Side-chain requirements of a nanobody against a Kp4 domain protein

The target is a killer toxin Kp4 domain-containing protein from Leotiomycetes, and the sequence shown may be one domain of it. The binder is a nanobody of 123 residues. All structures and binding effects described here are calculated, and only experiment could confirm them.

Target sequence: MQFPLFAAAVAIFATGAVARNCKEDIYYCGYNLLSVGNYANQIQDAMAAVGRGGQDSSDVVFLCLGGSNGDIKFDEQCSGDCVDAGTDKSDHC

Starting nanobody: QVQLVESGGGLVQAGGSLRLSCAASESISSFSTMGWFRQAPGPEREFVATIDISSGITYYRNSVKGRFTISRDNAKNTVYLQMNNMKPEDTAVYYCAAAKDSYSTKPEDYDYWGQGTQVTVSS

Modelled complex:
Amino acid sequence: MQFPLFAAAVAIFATGAVARNCKEDIYYCGYNLLSVGNYANQIQDAMAAVGRGGQDSSDVVFLCLGGSNGDIKFDEQCSGDCVDAGTDKSDHC
Amino acid sequence: QVQLVESGGGLVQAGGSLRLSCAASESISSFSTMGWFRQAPGPEREFVATIDISSGITYYRNSVKGRFTISRDNAKNTVYLQMNNMKPEDTAVYYCAAAKDSYSTKPEDYDYWGQGTQVTVSS
Repeated sequence: MQFPLFAAAVAIFATGAVARNCKEDIYYCGYNLLSVGNYANQIQDAMAAVGRGGQDSSDVVFLCLGGSNGDIKFDEQCSGDCVDAGTDKSDHC
Repeated sequence: QVQLVESGGGLVQAGGSLRLSCAASESISSFSTMGWFRQAPGPEREFVATIDISSGITYYRNSVKGRFTISRDNAKNTVYLQMNNMKPEDTAVYYCAAAKDSYSTKPEDYDYWGQGTQVTVSS
């Protein structure tokens, strides 16, 4: 007796959250980018690009460059807290 | 006293190409970032492209991605902007800028500016 083999592809689509791209020309705090979408790797790359690999990025400001991948660039390390300015507004130090 | 001098601006037909040059009076390796900004009729200089001088990593505003290329020649202390497939909306005064200790795309974070060169794209 042979069990029916189900295609394993079904479970790979069921995440609960829909990742979004950042909005072009908007600045984001690092902690805010993580709430927008799957930015952890892009944040690490942007930090590494300026010699800050492995450093805490929560209070770093990033610029959204846009595009199909919602690319980001390191902008500025805040000396204190990075301020979430709200939906569709640029965050700032 | 750092000086930046742009050249290569002018009139070009839509779909055409121009190459801007920005010659620095000192070694560009002394800067963290150099870039090109532009100002169309309106209040703001907008970021076009930047290059991180030590790493060579480049960044572009989305509207020019794939059409414009920033590059540098450290031996000549010069940064270039190759502008291909130009469109009327690319019409602006283009400025070269340099920052000693910033990786920003915000104009206020740049320490040195050229005089600007006019680029006009006719349809």

Residues are numbered sequentially along each chain, without an antibody numbering scheme. The starting design lies mainly against the target's strands. From its framework, Phe47 packs on target Leu65, Arg61 and Lys65 form salt bridges with target Asp25 and Asp71, and Asn62 hydrogen-bonds to target Glu24 and the backbone of Gly67. In CDR2, Ile57 rests on the target's helical Ala49, and Tyr59 on its Leu65 and Lys73. CDR3 residues 103 to 106 meet target Tyr27, Val50, Leu63, Lys73 and Asp75. Each mutant is made from, and compared with, the current lead, initially this design.

1. Binder Asp52, in CDR2, only grazes target Ala49 and Val50. Changing Asp52 to Gly gives a large predicted loss, and the mutant cannot be placed on the target with confidence. Such marginal contacts do not explain the result. The aspartate may help shape CDR2, a role that glycine could not fill.

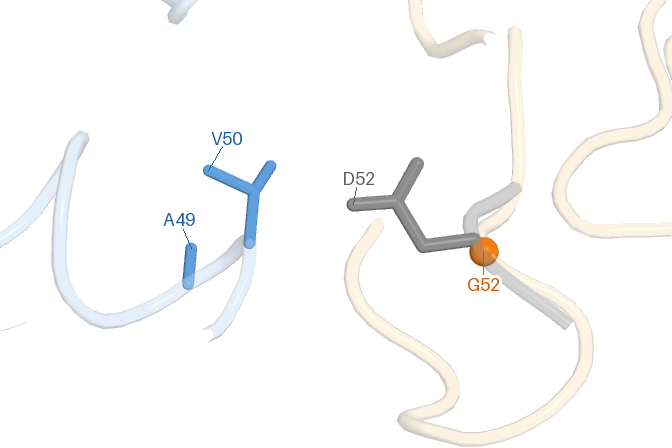
Asp52 to Gly, laid onto the earlier design's pose near target Ala49 and Val50, with the old side chain in gray, the new in orange and target residues in blue. Only one of the repeated predictions is pictured each time, with dashes for its possible hydrogen bonds; some don't hold up in repeat predictions, and the text doesn't count them.

2. The edit Ser104 to His replaces a CDR3 residue that hydrogen-bonds to target Asp75. Predicted affinity is much lower, and no reliable binding pose emerges. Histidine can also donate a hydrogen bond, but its ring is probably too bulky to do so from where the small serine sits.

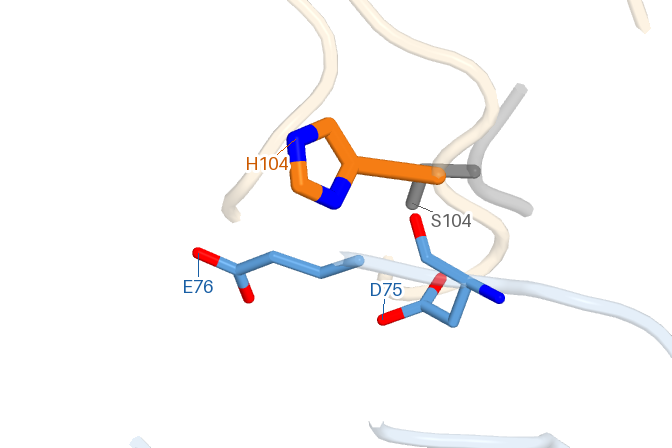
Ser104 to His, with target Asp75 and Glu76.

3. Binder Lys106, also in CDR3, packs against target Tyr27 and forms a salt bridge with Asp75. Lys106 to Tyr is strongly disfavored by the calculation, leaving the binding mode uncertain. Lysine offers both a flexible hydrocarbon stem for the ring and a positive tip for the carboxylate, a combination that a neutral aromatic residue presumably cannot replace.

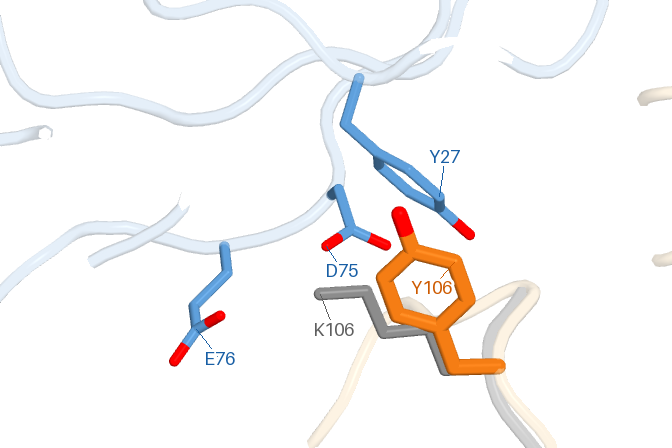
Lys106 to Tyr, laid onto the earlier design's pose, with target Tyr27, Asp75 and Glu76.

4. In CDR2, Ser55 to Phe enlarges a residue that just brushes target Ala49. The edit is predicted to weaken binding greatly, and the mutant has no dependable pose. A phenyl ring may find too little room beside the target's helix, or may disturb the loop that carries it.

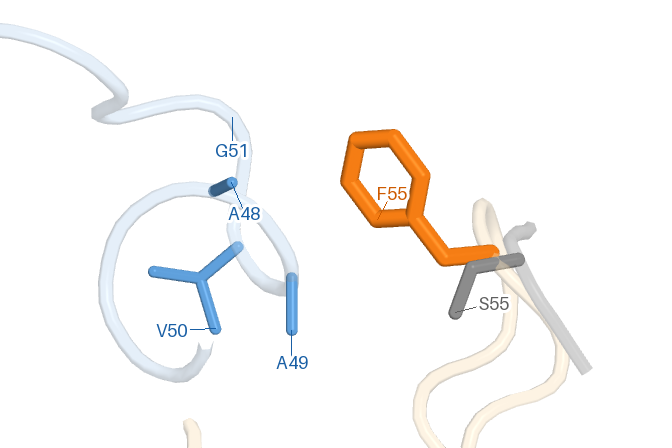
Ser55 to Phe, with target Ala48, Ala49, Val50 and Gly51.

5. Binder Tyr59 lies against target Leu65 and Lys73. Tyr59 to Lys is predicted to be severely damaging, and the complex is no longer modelled with confidence. Tyrosine's broad ring and polar tip probably fit over the leucine and the stem of the target lysine in a way that a slender, charged chain does not.

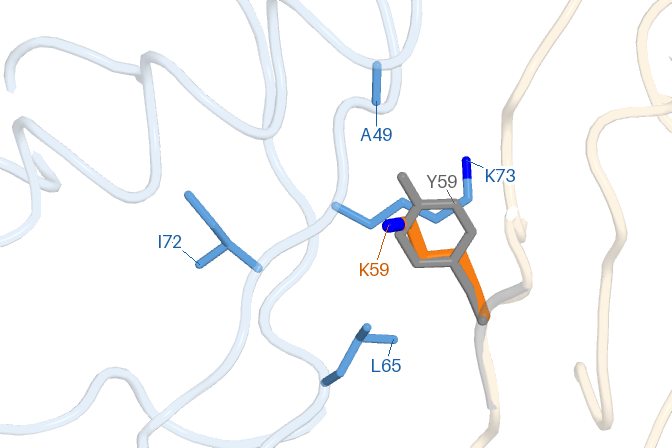
Tyr59 to Lys, laid onto the earlier design's pose, with target Ala49, Leu65, Ile72 and Lys73.

6. Thr105 to Asp alters a CDR3 residue that packs on target Leu63 and Lys73. A large predicted loss follows, with no trustworthy pose. Although aspartate might in principle pair with the lysine, it lacks threonine's methyl group and would put a negative charge near target Leu63 and Asp75, both likely to be poor neighbors.

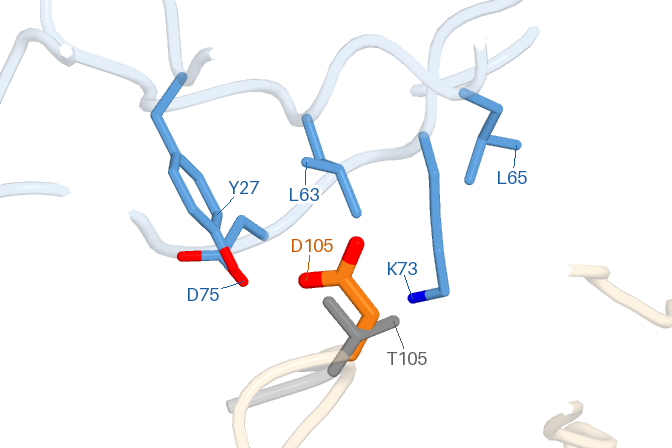
Thr105 to Asp, laid onto the earlier design's pose, with target Tyr27, Leu63, Leu65, Lys73 and Asp75.

7. Tyr59 to Glu puts an acid in place of the binder ring that covers target Leu65 and Lys73. Predicted affinity is far lower, and the mutant's placement is unresolved. Since both charges are disfavored here, the loss of tyrosine's fit seems to matter more than any attraction to the target lysine.

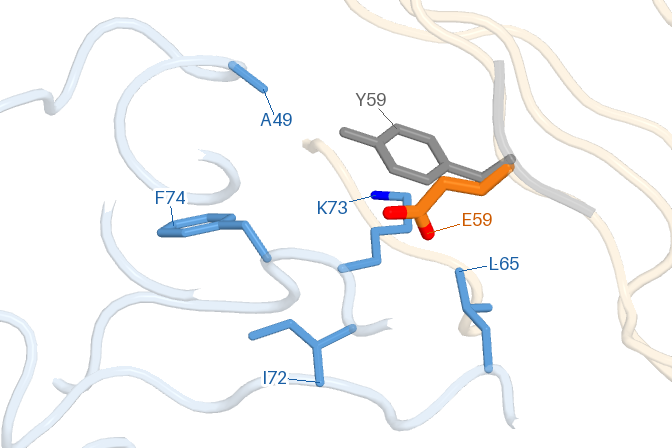
Tyr59 to Glu, laid onto the earlier design's pose, with target Ala49, Leu65, Ile72, Lys73 and Phe74.

8. Binder Tyr110, in CDR3, has no persistent contact with the target. Tyr110 to Phe, which removes its hydroxyl, yields a predicted gain, and this mutant becomes the current lead. The phenylalanine makes no lasting contact either, so the interface offers no explanation; an effect on how CDR3 settles against the nanobody is possible.

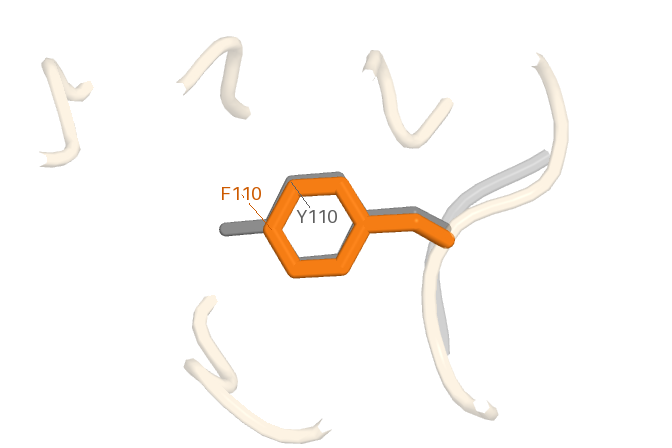
Tyr110 to Phe, with no target residue close enough to be drawn.

9. Tyr59 to Glu is now made with Phe110 present, again replacing the ring that packs on target Leu65 and Lys73. The calculation disfavors it heavily and finds no convincing pose. The change in CDR3 apparently does not relieve the dependence on this CDR2 tyrosine.

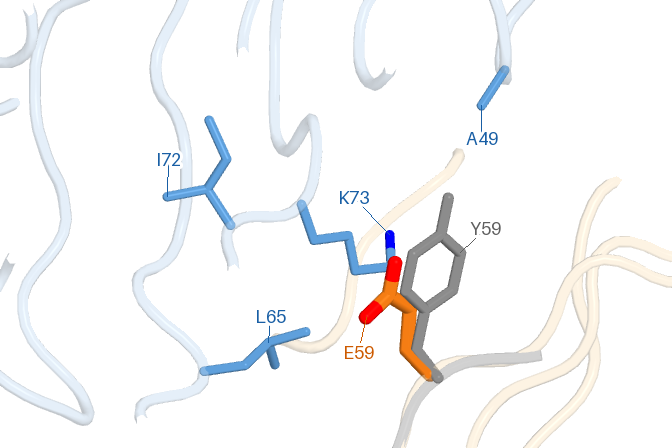
Tyr59 to Glu, laid onto the earlier design's pose, with target Ala49, Leu65, Ile72 and Lys73.

10. Asp52 to Ala leaves a methyl group at the binder position that skims target Ala49 and Val50. This is predicted to weaken binding sharply, and the pose becomes uncertain. Alanine is less flexible than glycine yet fares similarly, which suggests that the aspartate side chain itself matters, perhaps through polar bonds within the nanobody.

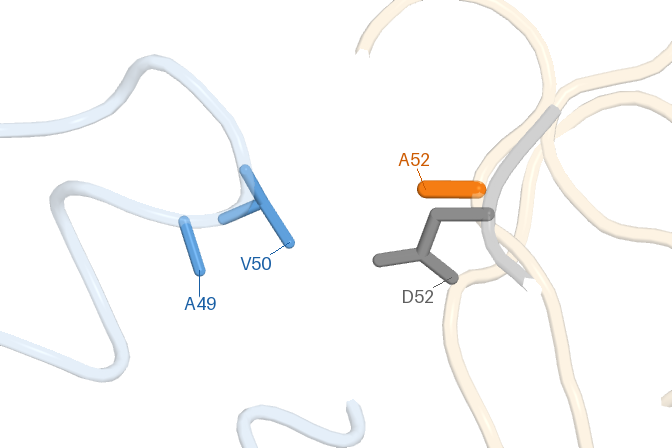
Asp52 to Ala, with target Ala49 and Val50.

11. In the current lead, CDR3 residue Tyr103 packs on target Val50 and Phe74 and makes a backbone hydrogen bond with Lys73. Tyr103 to Phe brings a large predicted loss, without a reliable pose. Only the hydroxyl is removed, so that group appears important, although the modelled contacts do not show why.

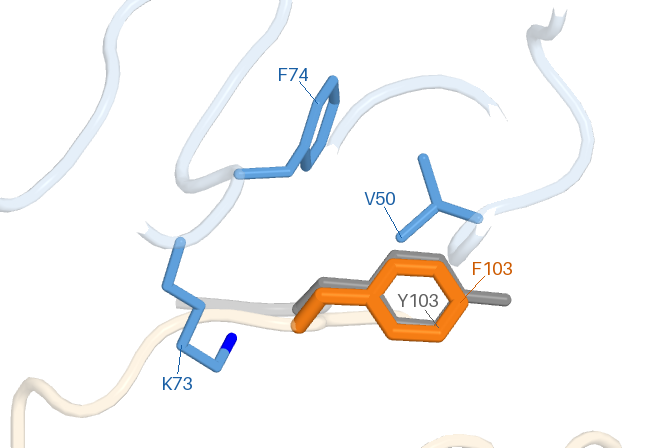
Tyr103 to Phe, with target Val50, Lys73 and Phe74.

12. Lys106 to His exchanges the binder residue that rests on target Tyr27 and pairs with Asp75. The edit is predicted to be very damaging, and no binding mode is well supported. Histidine is shorter and mostly uncharged at neutral pH, so, like tyrosine, it probably cannot sustain the salt bridge.

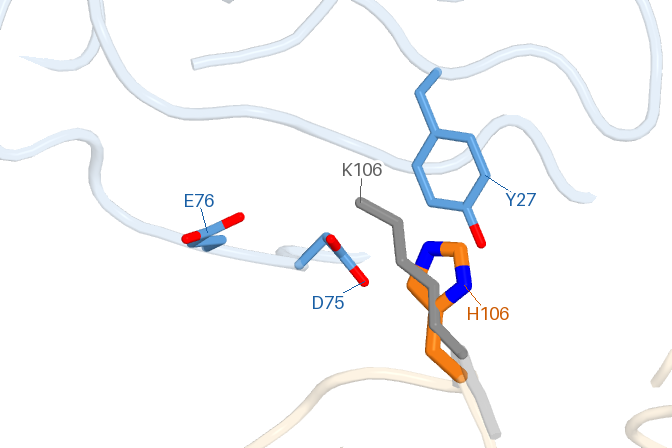
Lys106 to His, with target Tyr27, Asp75 and Glu76.

13. Ser32 to Val changes a CDR1 residue that forms no regular contact with the target. Predicted affinity is higher, and the current lead now carries Val32 together with Phe110. The valine also stays clear of the target, leaving the gain unexplained by contacts. Its branched, nonpolar side chain might steady the neighboring loops.

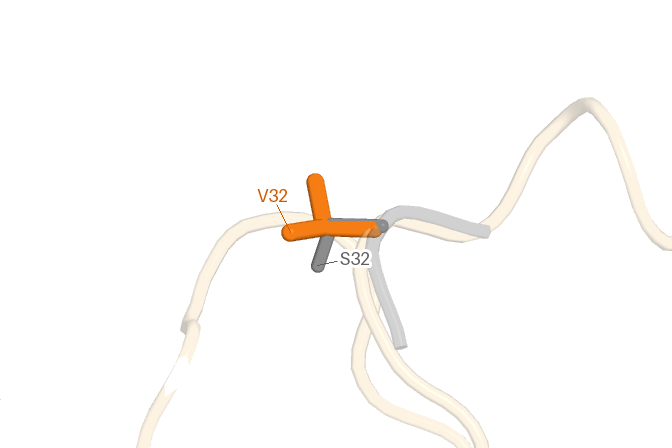
Ser32 to Val, with no target residue close enough to be drawn.

14. Binder Ile57 packs on Ala49 in the target's helix. Ile57 to Thr is disfavored by the calculation, though less severely than the preceding losses. The threonine keeps no consistent contact with the target, probably because it is too short and polar to cover the alanine's methyl group.

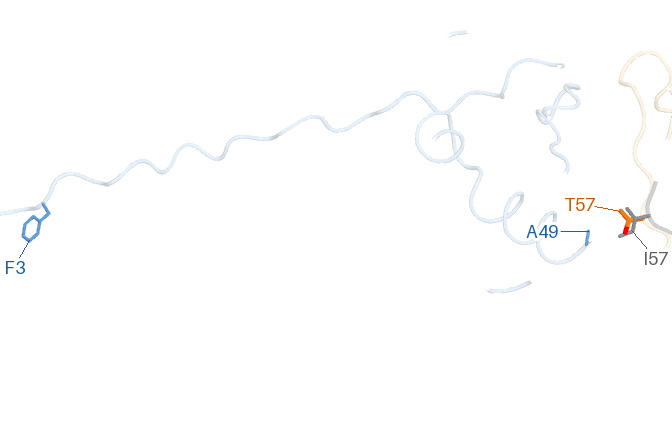
Ile57 to Thr, with target Phe3 and Ala49.

15. Tyr59 to Phe removes the hydroxyl from the binder ring lying on target Leu65 and Lys73. The predicted loss is large. Phenylalanine still packs on both residues, so those contacts do not account for it. Taken with the lysine and glutamate mutants, this suggests that the position needs the whole tyrosine, hydroxyl included.

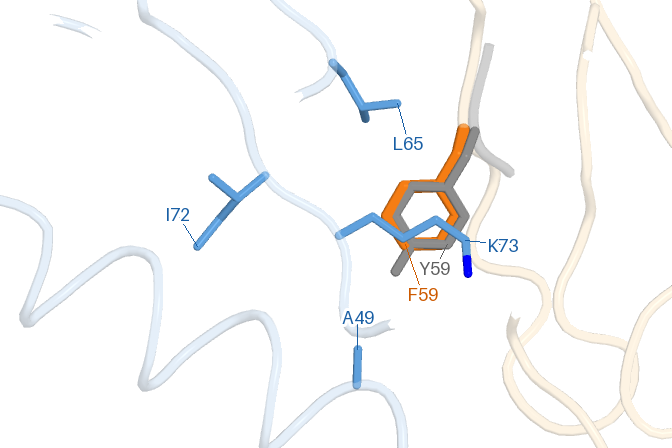
Tyr59 to Phe, with target Ala49, Leu65, Ile72 and Lys73.

16. Tyr103 to Phe is repeated with Val32 present, at the binder residue that packs on target Val50 and Phe74 and has a backbone hydrogen bond with Lys73. Predicted affinity is much lower. This time the mutant is modelled with all of those contacts intact, which again implicates the hydroxyl without revealing its role.

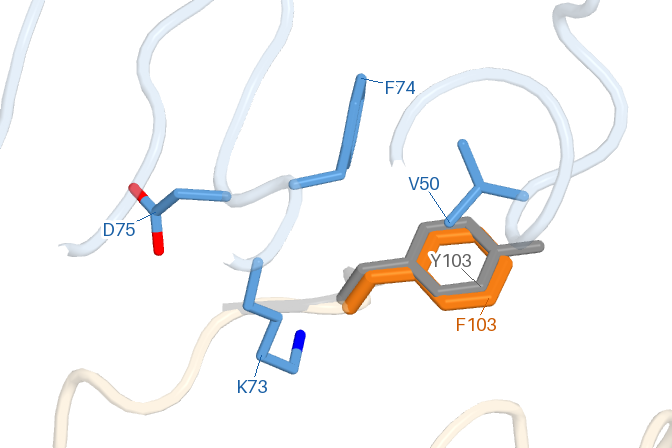
Tyr103 to Phe, with target Val50, Lys73, Phe74 and Asp75.

17. Thr50 to Gln lengthens a CDR2 residue that makes only glancing contact with target Lys73. The edit is predicted to weaken binding. Glutamine engages the lysine no more closely, while binder Phe47 loses its packing on target Leu65. The longer side chain may therefore unsettle the adjacent framework contact while adding nothing of its own.

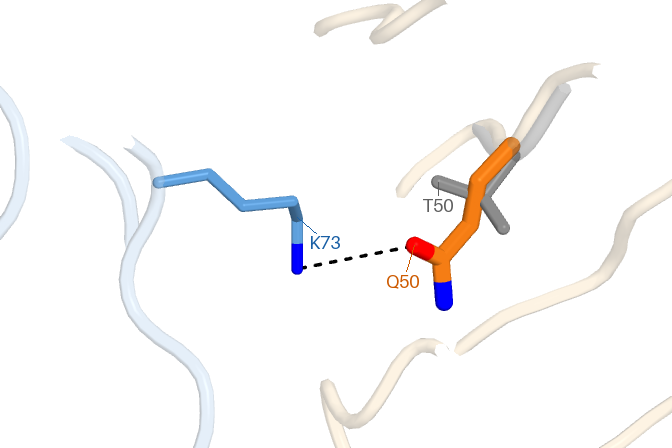
Thr50 to Gln, with target Lys73.

18. Tyr103 to Asn substitutes a small amide for the binder ring beside target Val50 and Phe74, at the position with the backbone hydrogen bond to Lys73. The calculation strongly disfavors it. The packing and the hydrogen bond both persist, so the cause is not evident from the contacts. Neither a ring alone nor a short polar group seems to replace tyrosine.

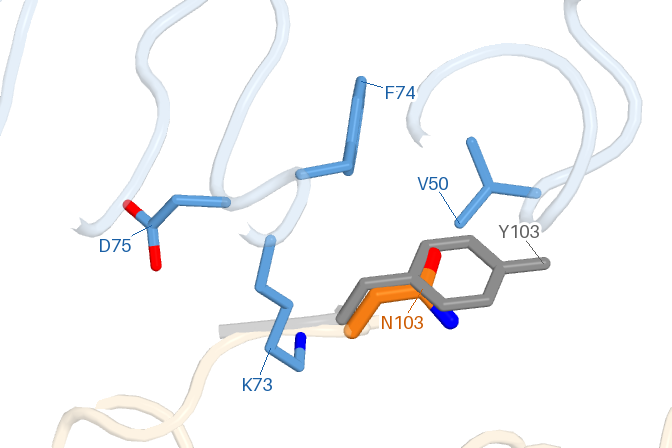
Tyr103 to Asn, with target Val50, Lys73, Phe74 and Asp75.

19. Binder Asp109, in CDR3, has no sustained contact with the target. Reversing its charge, Asp109 to Lys, is predicted to strengthen binding, and the mutant becomes the current lead. Lys109 forms a salt bridge with target Glu76. The gain probably comes from this pairing, perhaps helped by removing a negative charge near the target's acidic Asp75 and Glu76.

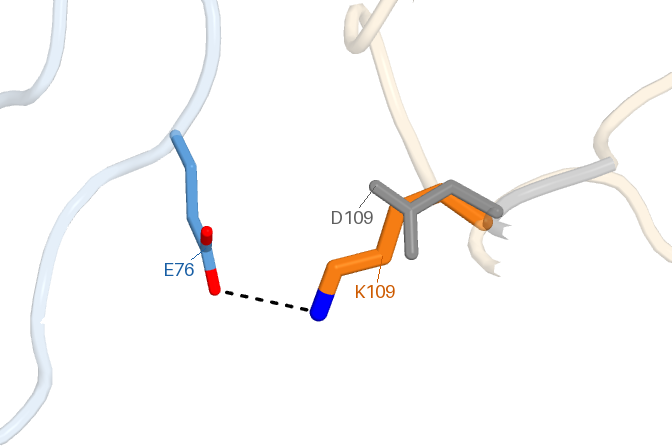
Asp109 to Lys, with target Glu76.

The best design overall combines Tyr110 to Phe, Ser32 to Val and Asp109 to Lys. Its predicted affinity is far higher than that of the starting design, and its interface is modelled with confidence.

Final nanobody: QVQLVESGGGLVQAGGSLRLSCAASESISSFVTMGWFRQAPGPEREFVATIDISSGITYYRNSVKGRFTISRDNAKNTVYLQMNNMKPEDTAVYYCAAAKDSYSTKPEKFDYWGQGTQVTVSS

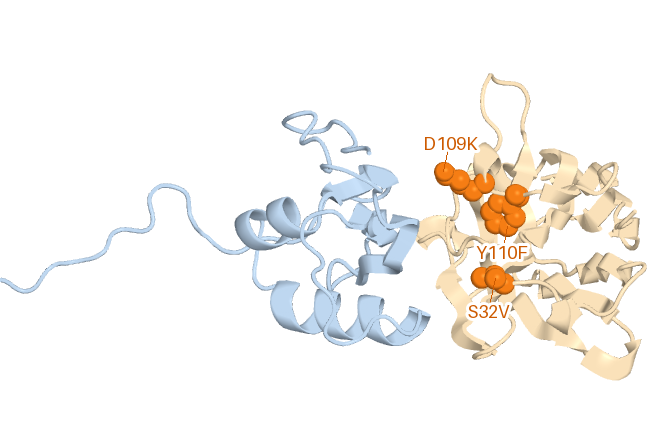
The whole final complex, with the target in pale blue, the binder in pale orange and the side chains that differ from the start as orange spheres.

Against this target, the predictions favor a binder that answers its acidic residues with positive charges and small hydrogen-bond donors. Binder Lys106 and Ser104 serve target Asp75, and Lys109 reaches Glu76. Thr105 suits the space by target Leu63 and Lys73, and in the final model it also hydrogen-bonds to Tyr27 and, through the backbone, to Asp75. In the framework, Arg61, Lys65 and Asn62 meet target Asp25, Asp71 and Glu24 respectively, and Phe47 covers Leu65, although none of these four was varied.

The predictions also favor intact tyrosines at binder position 59, over target Lys73, and at 103, against Val50 and Phe74, along with a nonpolar residue such as Ile57 on target Ala49. Asp52 is preferred despite its scant contact, and Val32 and Phe110 appear to help indirectly. The calculation argues against added bulk at binder positions 50, 55 and 104, an acid at 105, a ring in place of Lys106, a shorter polar residue at 57, truncation of Asp52, and removal of the hydroxyl from either Tyr59 or Tyr103.